Substitutions in a minibinder against a Mucilaginibacter nuclear transport factor 2 family protein

The target was a nuclear transport factor 2 family protein from Mucilaginibacter: MKKLILIALLAFLGIEVSHAQTAPYKAAYSSNFKIADASYSNKVLTLWKDYENNTLDNHLEWFADTVSMTLADGRTVKGKAENLAGVKAFRGSLKDMKVTIDAFVSLKSVDHNENVVCVWGEEQYTDANGKAVKVSIQEVWGFNRDGKIAMMLQYAQGGGGM

The starting design was a 91-residue minibinder: MSEEVKEIFELLKKMSKEEIKKAAAKLILATDPEFNREYGEYYFGVKYAESKEEAKEGLEKLLKAAEENKDKLKKGFTFEDYKKAAKALLS

Folding the sequences together gives this model.
């Protein structure tokens, strides 16, 4: 008798009740994310600025010694020293780097109790052969319980970023 | 070539391929952007080496470049400290 009024009230509030329906896929991470502290995304954006400026010795203490990075070419590089050596060597070969940030978000996976940052951006540069390059990049940056960067996953269109 | 770099070359003969790759990473971390621009590609010759001999020769090239370009290394870097760090990688 009162159920119709309750249903109408929920529709009036513009709440789409996402019932606890089974998603069509199981995933390692569910959709249960919350917006997290901006300090995490500020760190990631600072690292993008350091990449733009080729000042990659800044903020090395933000990385876990065991950080694992999966690059746009599909390679996974484990270890802080090896990852930082690779990015310094590659970035060093480039000139005229310009970065544009399109979007970013600081998130917390509730199920895993993990902080992650997603960033979308573009890089423009002159490569080692003198060729102009423009690449669209998306990255996911994962933080461990100590607040250090422990993982990064990179995707790119128009070439490989690093 | 300095005695310290010669001693590092002798050390590399005792190191595994993976230890040599880690030693190359430690060297690149001690370089500035101007060095990286000129010699960063030498690091990838070591990183992607398939044999110990290839990795050793690549790191020897990188070490020679570093010795010739000391002004492009971080302040406080010494080949003696680098040798100690590389020795610590030995299993």
């Amino acid at each position: 008798m009162k159920k119709l009024i309750l249903i109408a009230l929920l529709a009036f509030l513009g709440i789409e009740v996402s019932h606890a329906q089974t998603a069509p896929y199981k995933a390692a991470y569910s959709s249960n994310f919350k917006i997290a502290d901006a300090s995490y995304s500020n760190k990631v954006l600072t690292l993008w600025k350091d990449y733009e400026n080729n000042t990659l010795d800044n903020h090395l203490e933000w990385f876990a010694d065991t950080v694992s990075m999966t690059l746009a070419d599909g390679r996974t590089v484990k270890g802080k020293a090896e990852n930082l050596a690779g990015v310094k060597a590659f970035r060093g070969s480039l000139k005229d780097m310009k970065v544009t940030i399109d979007a970013f978000v600081s998130l917390k996976s509730v199920d895993h109790n993990e902080n992650v940052v997603c960033v979308w951006g573009e890089e423009q540069y002159t490569d080692a052969n003198g060729k102009a390059v423009k690449v669209s990049i998306q990255e996911v940056w994962g933080f461990n319980r100590d607040g250090k960067i422990a993982m990064m996953l990179q995707y790119a269109q128009g070439g490989g970023g690093m | 070539m300095s005695e310290e770099v010669k001693e590092i070359f002798e050390l590399l003969k005792k190191m595994s391929k993976e230890e040599i790759k880690k030693a190359a990473a430690k060297l690149i971390l001690a370089t500035d952007p101007e060095f990286n621009r000129e010699y960063g590609e030498y690091y990838f010759g070591v990183k992607y080496a398939e044999s110990k001999e290839e990795a050793k020769e690549g790191l020897e090239k990188l070490l020679k470049a570093a010795e010739e370009n000391k002004d492009k290394l971080k302040k406080g870097f010494t080949f003696e400290d680098y040798k100690k760090a590389a020795k610590a990688l030995l299993s």

All structures and binding changes described here were computed, and none was checked by experiment.

Step 1. N36Q and F44L were made in helix 3 of the starting design, the first incumbent. Binder Asn36 had rested against target Lys88, and Phe44 had covered target Gly86, Ala89 and Phe90. Predicted affinity fell steeply relative to the incumbent, which was kept. The variant had no reliable bound position from which to read new contacts. Glycine and alanine leave a helix surface shallow, and leucine may have covered it less well than a broad ring, though N36Q could also have been responsible.

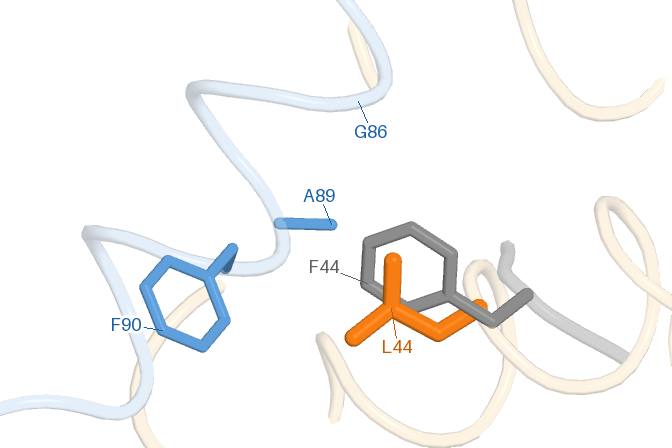
F44L beside target Gly86, Ala89 and Phe90, with the old side chain gray, the new one orange and target residues blue. The close-ups each come from a single predicted structure, whose polar contacts are dashed; the description keeps to bonds found in a majority of the models.

Step 2. F44I came with K47V and K74P. Besides the Phe44 patch, this involved binder Lys47, which had grazed target Val77 and Glu82, and loop residue Lys74, which had formed a salt bridge with target Asp57. The binder bearing these substitutions was predicted to engage the target far less tightly than the incumbent and was dropped. Its placement was uncertain, perhaps because it had lost a ring and a charge pair together.

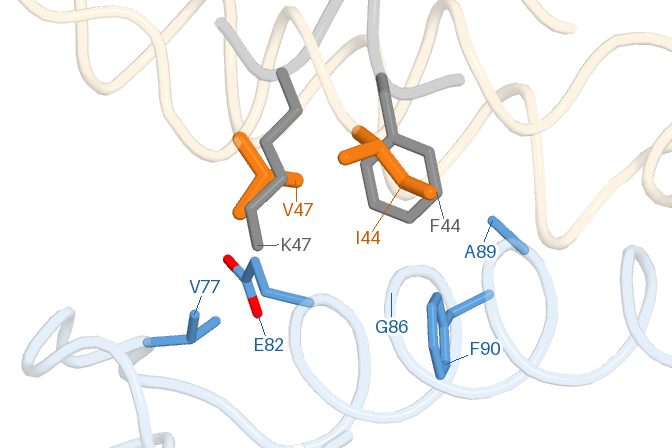
F44I and K47V with target Val77, Glu82, Gly86, Ala89 and Phe90.

Step 3. K22R, N36D and Y43W changed three binder residues: Lys22 had brushed target Glu82, Asn36 had met target Lys88, and Tyr43 had lain across target Ala85, Gly86 and Ala89. By the model's reckoning, this was a much weaker binder than the incumbent, which stayed. No trustworthy complex emerged. Tryptophan may have been too bulky for the tyrosine's place, but its effect could not be separated from the others.

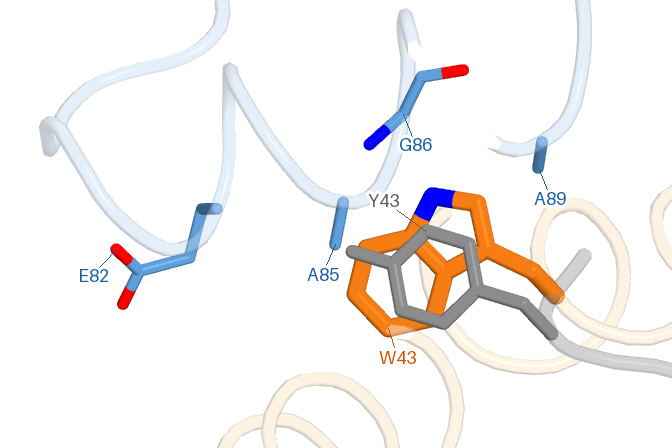
Y43W near target Glu82, Ala85, Gly86 and Ala89.

Step 4. L29I, Y43K and K47E were tried together. Leu29, in binder helix 2, had touched target Ala81 and Leu84 and made a backbone hydrogen bond to target Lys88, while binder Tyr43 and Lys47 had faced the same target helix. Computed affinity dropped far below the incumbent's, and the variant was discarded. Its contacts could not be assigned. One plausible cost was putting a charged lysine over small nonpolar target residues.

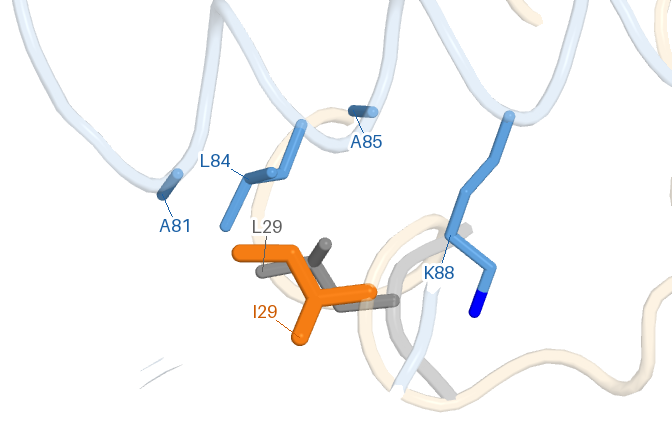
L29I overlaid on the earlier pose, with target Ala81, Leu84, Ala85 and Lys88.

Step 5. P33L, G40F and Y48S ran along binder helix 3, where Pro33 had touched target Asn54, Gly40 had just reached target Ala89, and Tyr48 had leaned on target Arg75. This binder was expected to hold the target much less tightly than the incumbent and was set aside. It could not be positioned with confidence. A phenylalanine replacing glycine might have wedged the helices apart, and serine was probably too short to reach target Arg75.

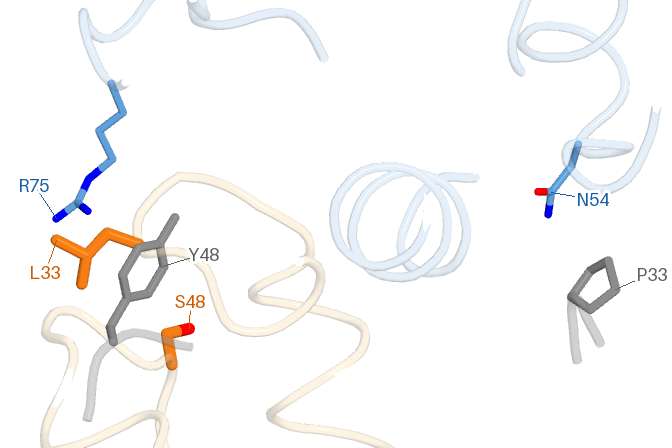
P33L and Y48S on the earlier pose, beside target Asn54 and Arg75.

Step 6. R37K, Y43L and K74Q replaced binder residues that had contacted, respectively, target Gly92, the patch around target Gly86, and target Asp57. The model rated the variant a far weaker binder, so the incumbent remained. No dependable interface was available to inspect. Lysine preserved the charge at 37 and leucine offered a nonpolar surface at 43, suggesting that side-chain shape or the removed salt bridge mattered.

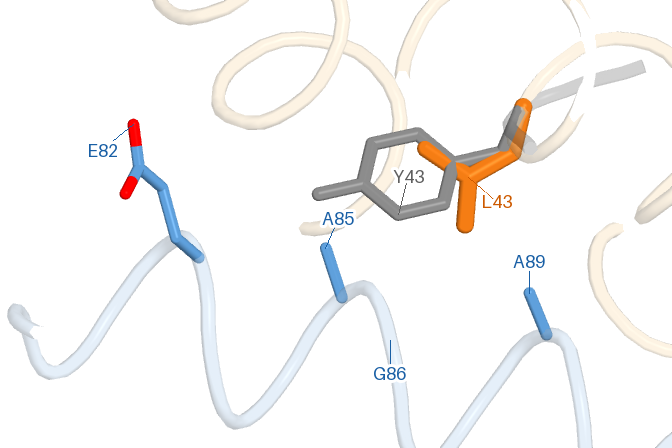
Y43L on the earlier pose, with target Glu82, Ala85, Gly86 and Ala89.

Step 7. L29F and N36E altered two binder positions beside target Lys88, with Leu29 also having sat against target Ala81 and Leu84. Modelled affinity declined sharply against the incumbent, and neither substitution was retained. The bound arrangement was unresolved. Phenylalanine may have crowded a site that fitted leucine, and any attraction between the glutamate and target Lys88 apparently did not compensate.

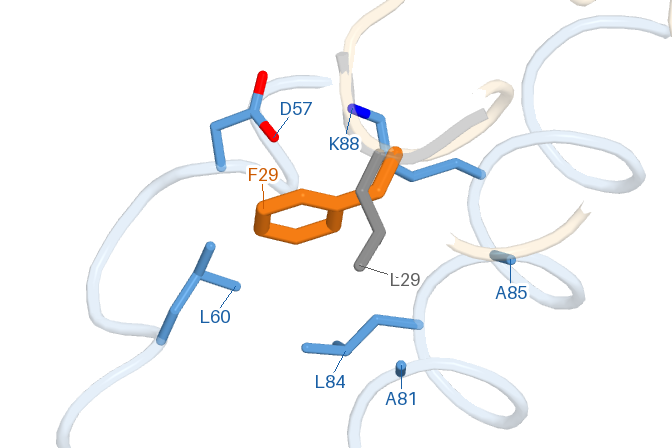
L29F on the earlier pose, among target Asp57, Leu60, Ala81, Leu84 and Lys88.

Step 8. T31Q, R37T and K74E came next. Binder loop residue Thr31 had made a backbone hydrogen bond to target Lys88, Arg37 had touched target Gly92, and Lys74 had paired with target Asp57. The resulting binder was predicted to engage far more loosely than the incumbent, which stood. Although no credible binding geometry was found, reversing the charge at 74 could have turned attraction to target Asp57 into repulsion.

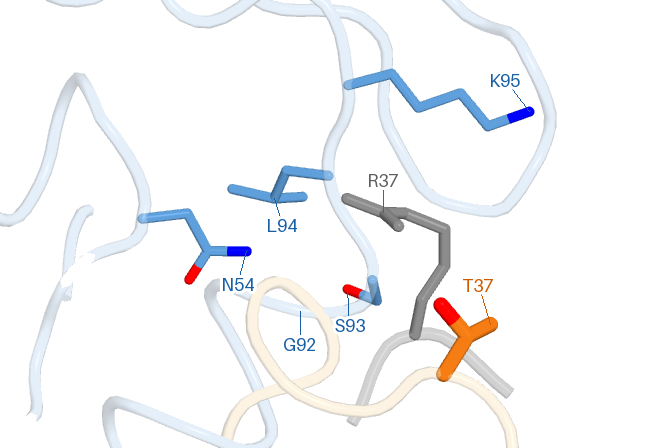
R37T on the earlier pose, near target Asn54, Gly92, Ser93 and Lys95.

Step 9. A25S and I28V in binder helix 2 accompanied F44Q. Ala25 had abutted target Glu82, Ile28 had contacted target Ala85 and Lys88, and Phe44 had reached target Gly86, Ala89 and Phe90. The calculation made this a much weaker binder than the incumbent, and it went no further. Its docking was doubtful. All three substitutions reduced nonpolar surface, which probably left less to bury against the target helix.

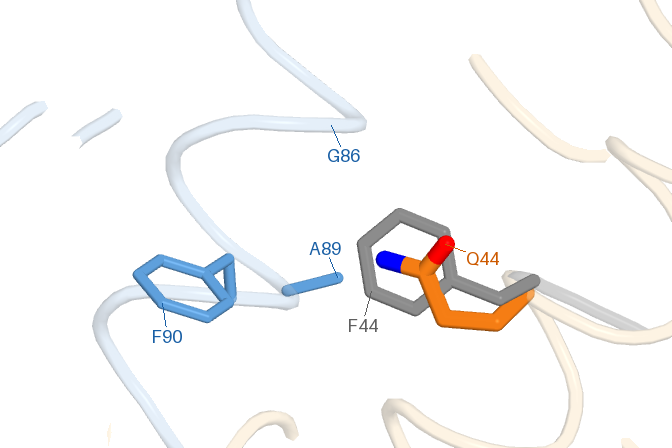
F44Q on the earlier pose, facing target Gly86, Ala89 and Phe90.

Step 10. I28W, T31D and N36H changed the binder's surroundings of target Lys88, which Ile28 and Thr31 had held through backbone hydrogen bonds and Asn36 through packing. Predicted affinity fell a long way, leaving the incumbent in place. The new contacts were indeterminate. Tryptophan's bulk over target Ala85 was one possible cause, as was a disturbed binder loop at position 31.

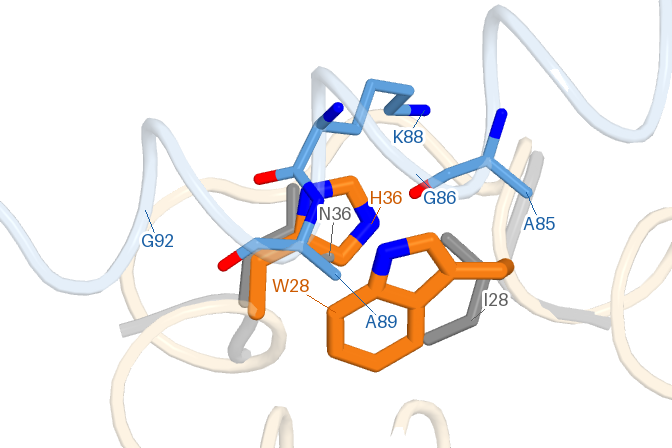
N36H and I28W on the earlier pose, with target Ala85, Lys88, Ala89 and Gly92.

Step 11. Y42L in binder helix 3 was paired with E67D in helix 4. Neither Tyr42 nor Glu67 had kept up any contact with the target. The binder bearing them was predicted to engage the target far more tightly than the incumbent, and it took over with both substitutions. Leu42 and Asp67 made no consistent target contact either, so the contacts did not explain the gain. An effect on the packing of the binder's own helices was conceivable, but neither substitution was tested alone.

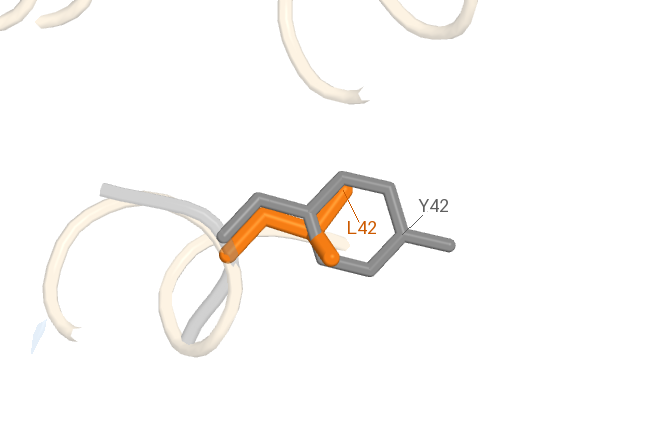
Y42L, with no target residue near enough to be drawn.

Step 12. R37Y and Y43I were added to the new incumbent, in which Arg37 still met target Gly92 and Tyr43 still spanned target Ala85, Gly86 and Ala89. By the model's estimate this was a far weaker binder, and the pair was rejected. It lacked a well-defined placement. Isoleucine, branched close to the backbone, probably could not reproduce tyrosine's flat face, although the new ring at 37 may also have interfered.

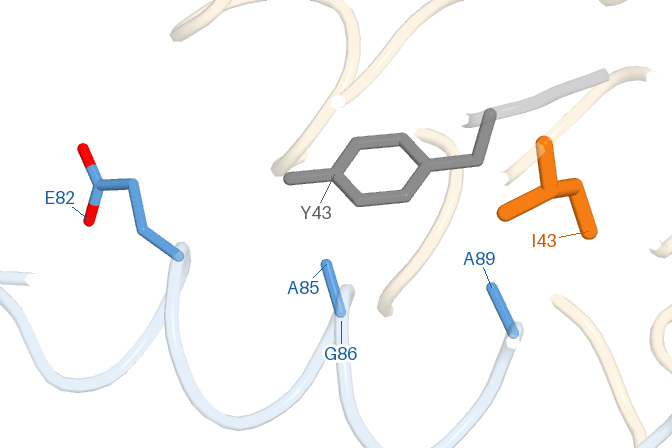
Y43I on the earlier pose, beside target Glu82, Ala85, Gly86 and Ala89.

Step 13. P33R, Y48G and K74A followed. Binder Pro33 had only skimmed target Asn54, Tyr48 had rested on target Arg75, and Lys74 had bridged to target Asp57 while lying near the similarly charged target Lys88. Computed affinity sank far below that of the incumbent, which was retained. No firm contacts could be read. Glycine at 48 removed a packing surface and may also have loosened the binder's helix.

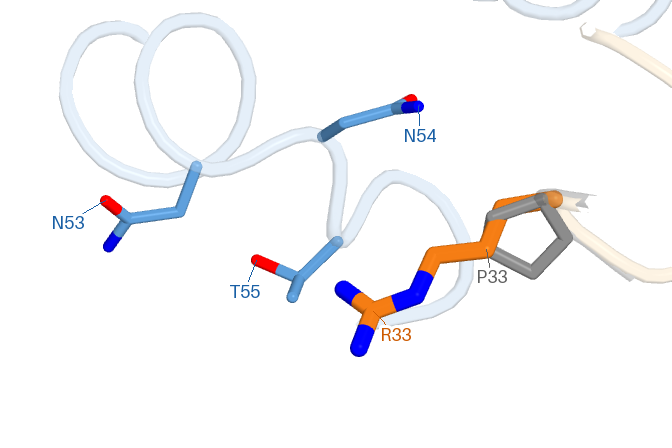
P33R near target Asn53, Asn54 and Thr55.

Step 14. A25M and G40I were combined with F44L. Binder Ala25 had fitted against target Ala81 and Glu82, Gly40 had lightly touched target Ala89, and Phe44 had covered the adjoining patch. This binder was modelled as engaging much less tightly than the incumbent and was abandoned. Its position on the target was unclear. Enlarging two small residues could have prevented close approach, and F44L, now in a second unfavorable combination, remained a suspect.

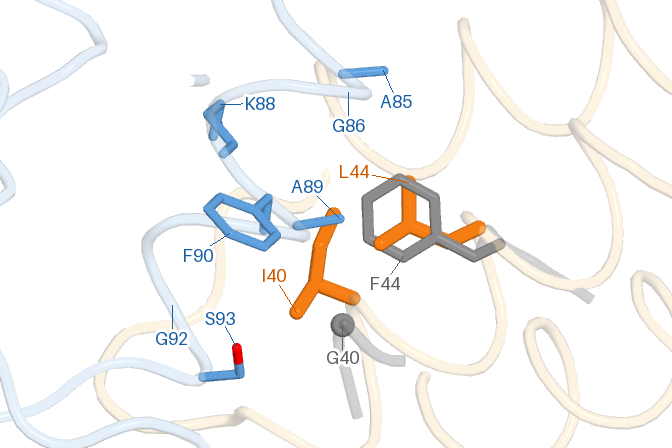
F44L and G40I on the earlier pose, with target Gly86, Ala89, Phe90 and Ser93.

Step 15. L29M and N36W revisited the binder residues that had contacted target Ala81, Leu84 and Lys88. The model judged the variant a far weaker binder than the incumbent, so neither substitution was carried forward. It yielded no convincing complex. Methionine is hydrophobic but more flexible than leucine and may have packed less snugly, while tryptophan may have needed more room than position 36 offered.

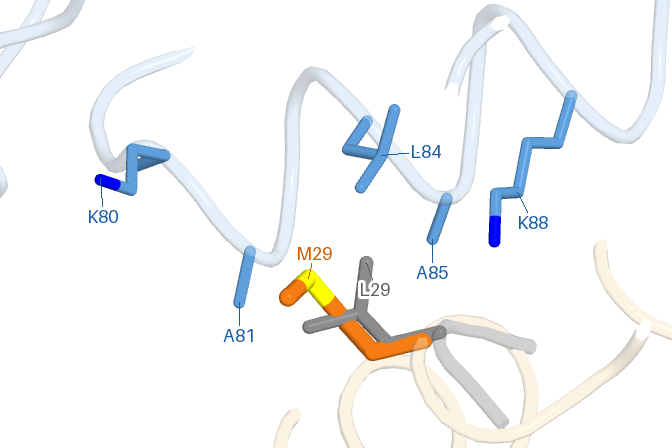
L29M among target Lys80, Ala81, Leu84, Ala85 and Lys88.

Step 16. K22R, A25V and Y43D were introduced where binder Lys22 had grazed target Glu82, Ala25 had met target Ala81 and Glu82, and Tyr43 had covered target Ala85, Gly86 and Ala89. Expected affinity dropped heavily, and the incumbent stayed. With no secure structure, the cause was conjectural, but aspartate would be costly to bury on that uncharged patch and might have repelled nearby target Glu82.

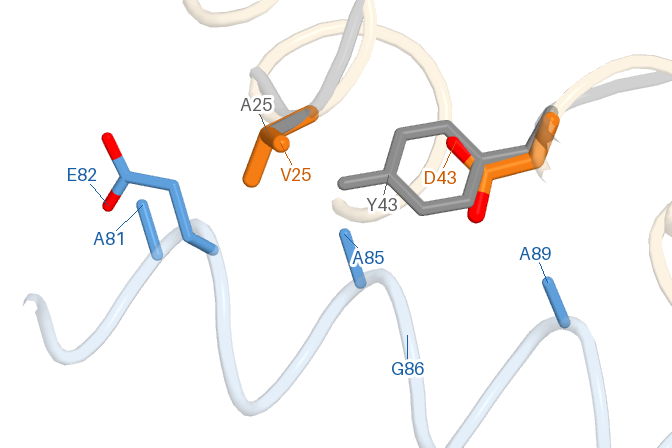
Y43D and A25V on the earlier pose, with target Ala81, Glu82, Ala85, Gly86 and Ala89.

Step 17. P33S, K47I and Y48F changed both ends of binder helix 3. Pro33 had marginally contacted target Asn54, Lys47 had brushed target Val77 and Glu82, and Tyr48 had lain against target Arg75. The binder bearing them was predicted to engage the target more tightly than the incumbent, and all three were kept. Ser33 now touched target Gly92, Ile47 sat against target Val77 and Glu82, and Phe48 reached target Val77 as well as Arg75. Elsewhere, binder Lys22 gained a salt bridge with target Glu82, and Asn36 moved from target Lys88 to Ala89 and Gly92. Binder Ile28 lost its backbone hydrogen bond to target Lys88, and Lys74 its packing against target Asp57. Better nonpolar coverage of target Val77 was a reasonable explanation, though the contacts shifted widely and no single substitution could take the credit.

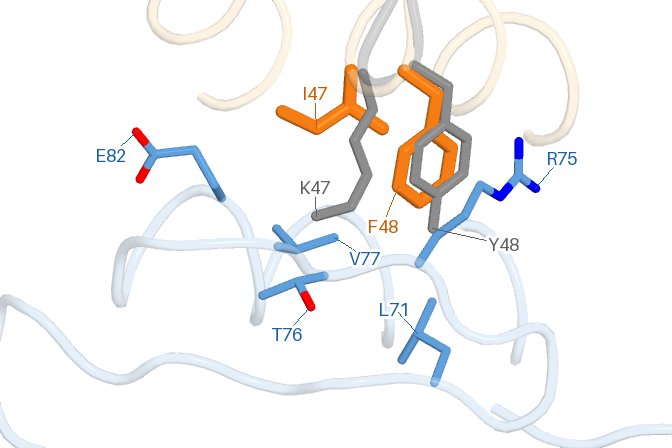
Y48F and K47I, with the old binder laid onto the new pose, beside target Arg75, Val77 and Glu82.

Step 18. L29Q and N36Y were made in that design, where Leu29 had nestled against target Ala81, Leu84 and Ala85, and Asn36 against target Ala89 and Gly92. By the model's reckoning, the variant was a much weaker binder than the incumbent, and it was not adopted. It could not be reliably placed. Glutamine probably suited the nonpolar site poorly, and tyrosine may have been too large opposite alanine and glycine.

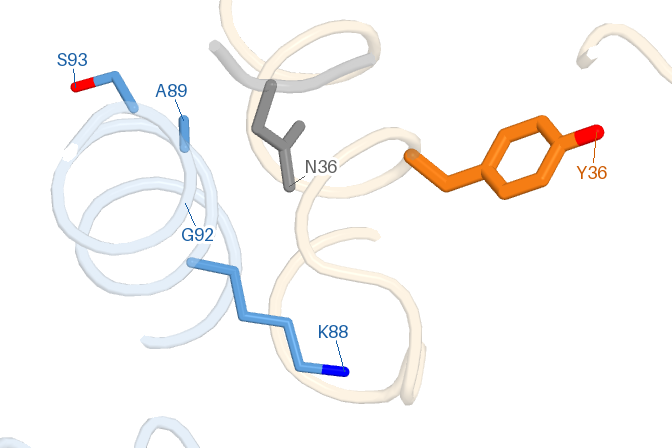
N36Y on the earlier pose, with target Lys88, Ala89, Gly92 and Ser93.

The best design overall came from step 17. It carried P33S, Y42L, K47I, Y48F and E67D, had a confidently modelled interface, and was predicted to bind far better than the start.

Its sequence was: MSEEVKEIFELLKKMSKEEIKKAAAKLILATDSEFNREYGELYFGVIFAESKEEAKEGLEKLLKAADENKDKLKKGFTFEDYKKAAKALLS

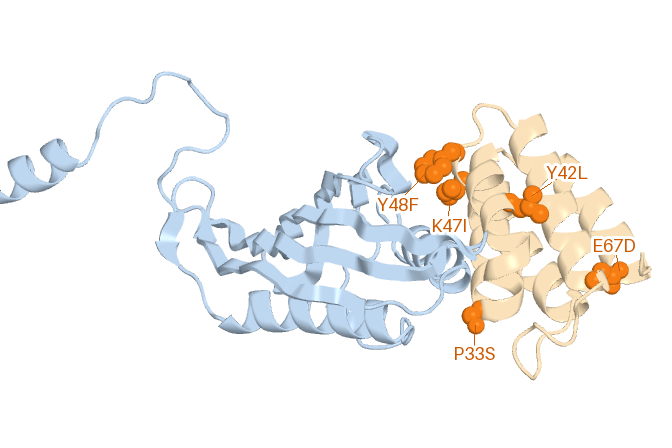
The whole final complex, with the target pale blue, the binder pale orange and side chains that differ from the start as orange spheres.

The predictions favored close, largely nonpolar coverage of the target helix from Ala81 to Ser93. At the center, binder Tyr43 covered target Ala85, Gly86 and Ala89 and hydrogen-bonded to the backbone of target Glu82, while binder Phe44 met target Gly86, Ala89, Phe90 and Met162. The binder's aliphatic Ile28 and Leu29 flanked these rings, and its small Ala25 and Gly40 probably allowed the helices to approach closely.

At one edge, the predictions favored hydrophobic Ile47 and Phe48 over the target strand bearing Arg75 and Val77, and a lysine at binder position 22 opposite target Glu82. At the other, compact polar Ser33 and Asn36 sat by target Gly92, and binder Arg37 lay against target Ser93 and Lys95 despite the latter's like charge. Positions outside the interface also deserved attention, since the large predicted gain came from Y42L with E67D.

The predictions disfavored every combination that replaced binder Leu29, Asn36, Tyr43 or Phe44, even conservatively, along with those that enlarged positions 25 or 40 or removed the ring at 48. Because substitutions always came in groups, these were patterns and not proof about any one residue. The approach they supported was to preserve the aromatic and aliphatic center, keep charge and extra bulk out of it, and look for gains at the rim and within the binder itself.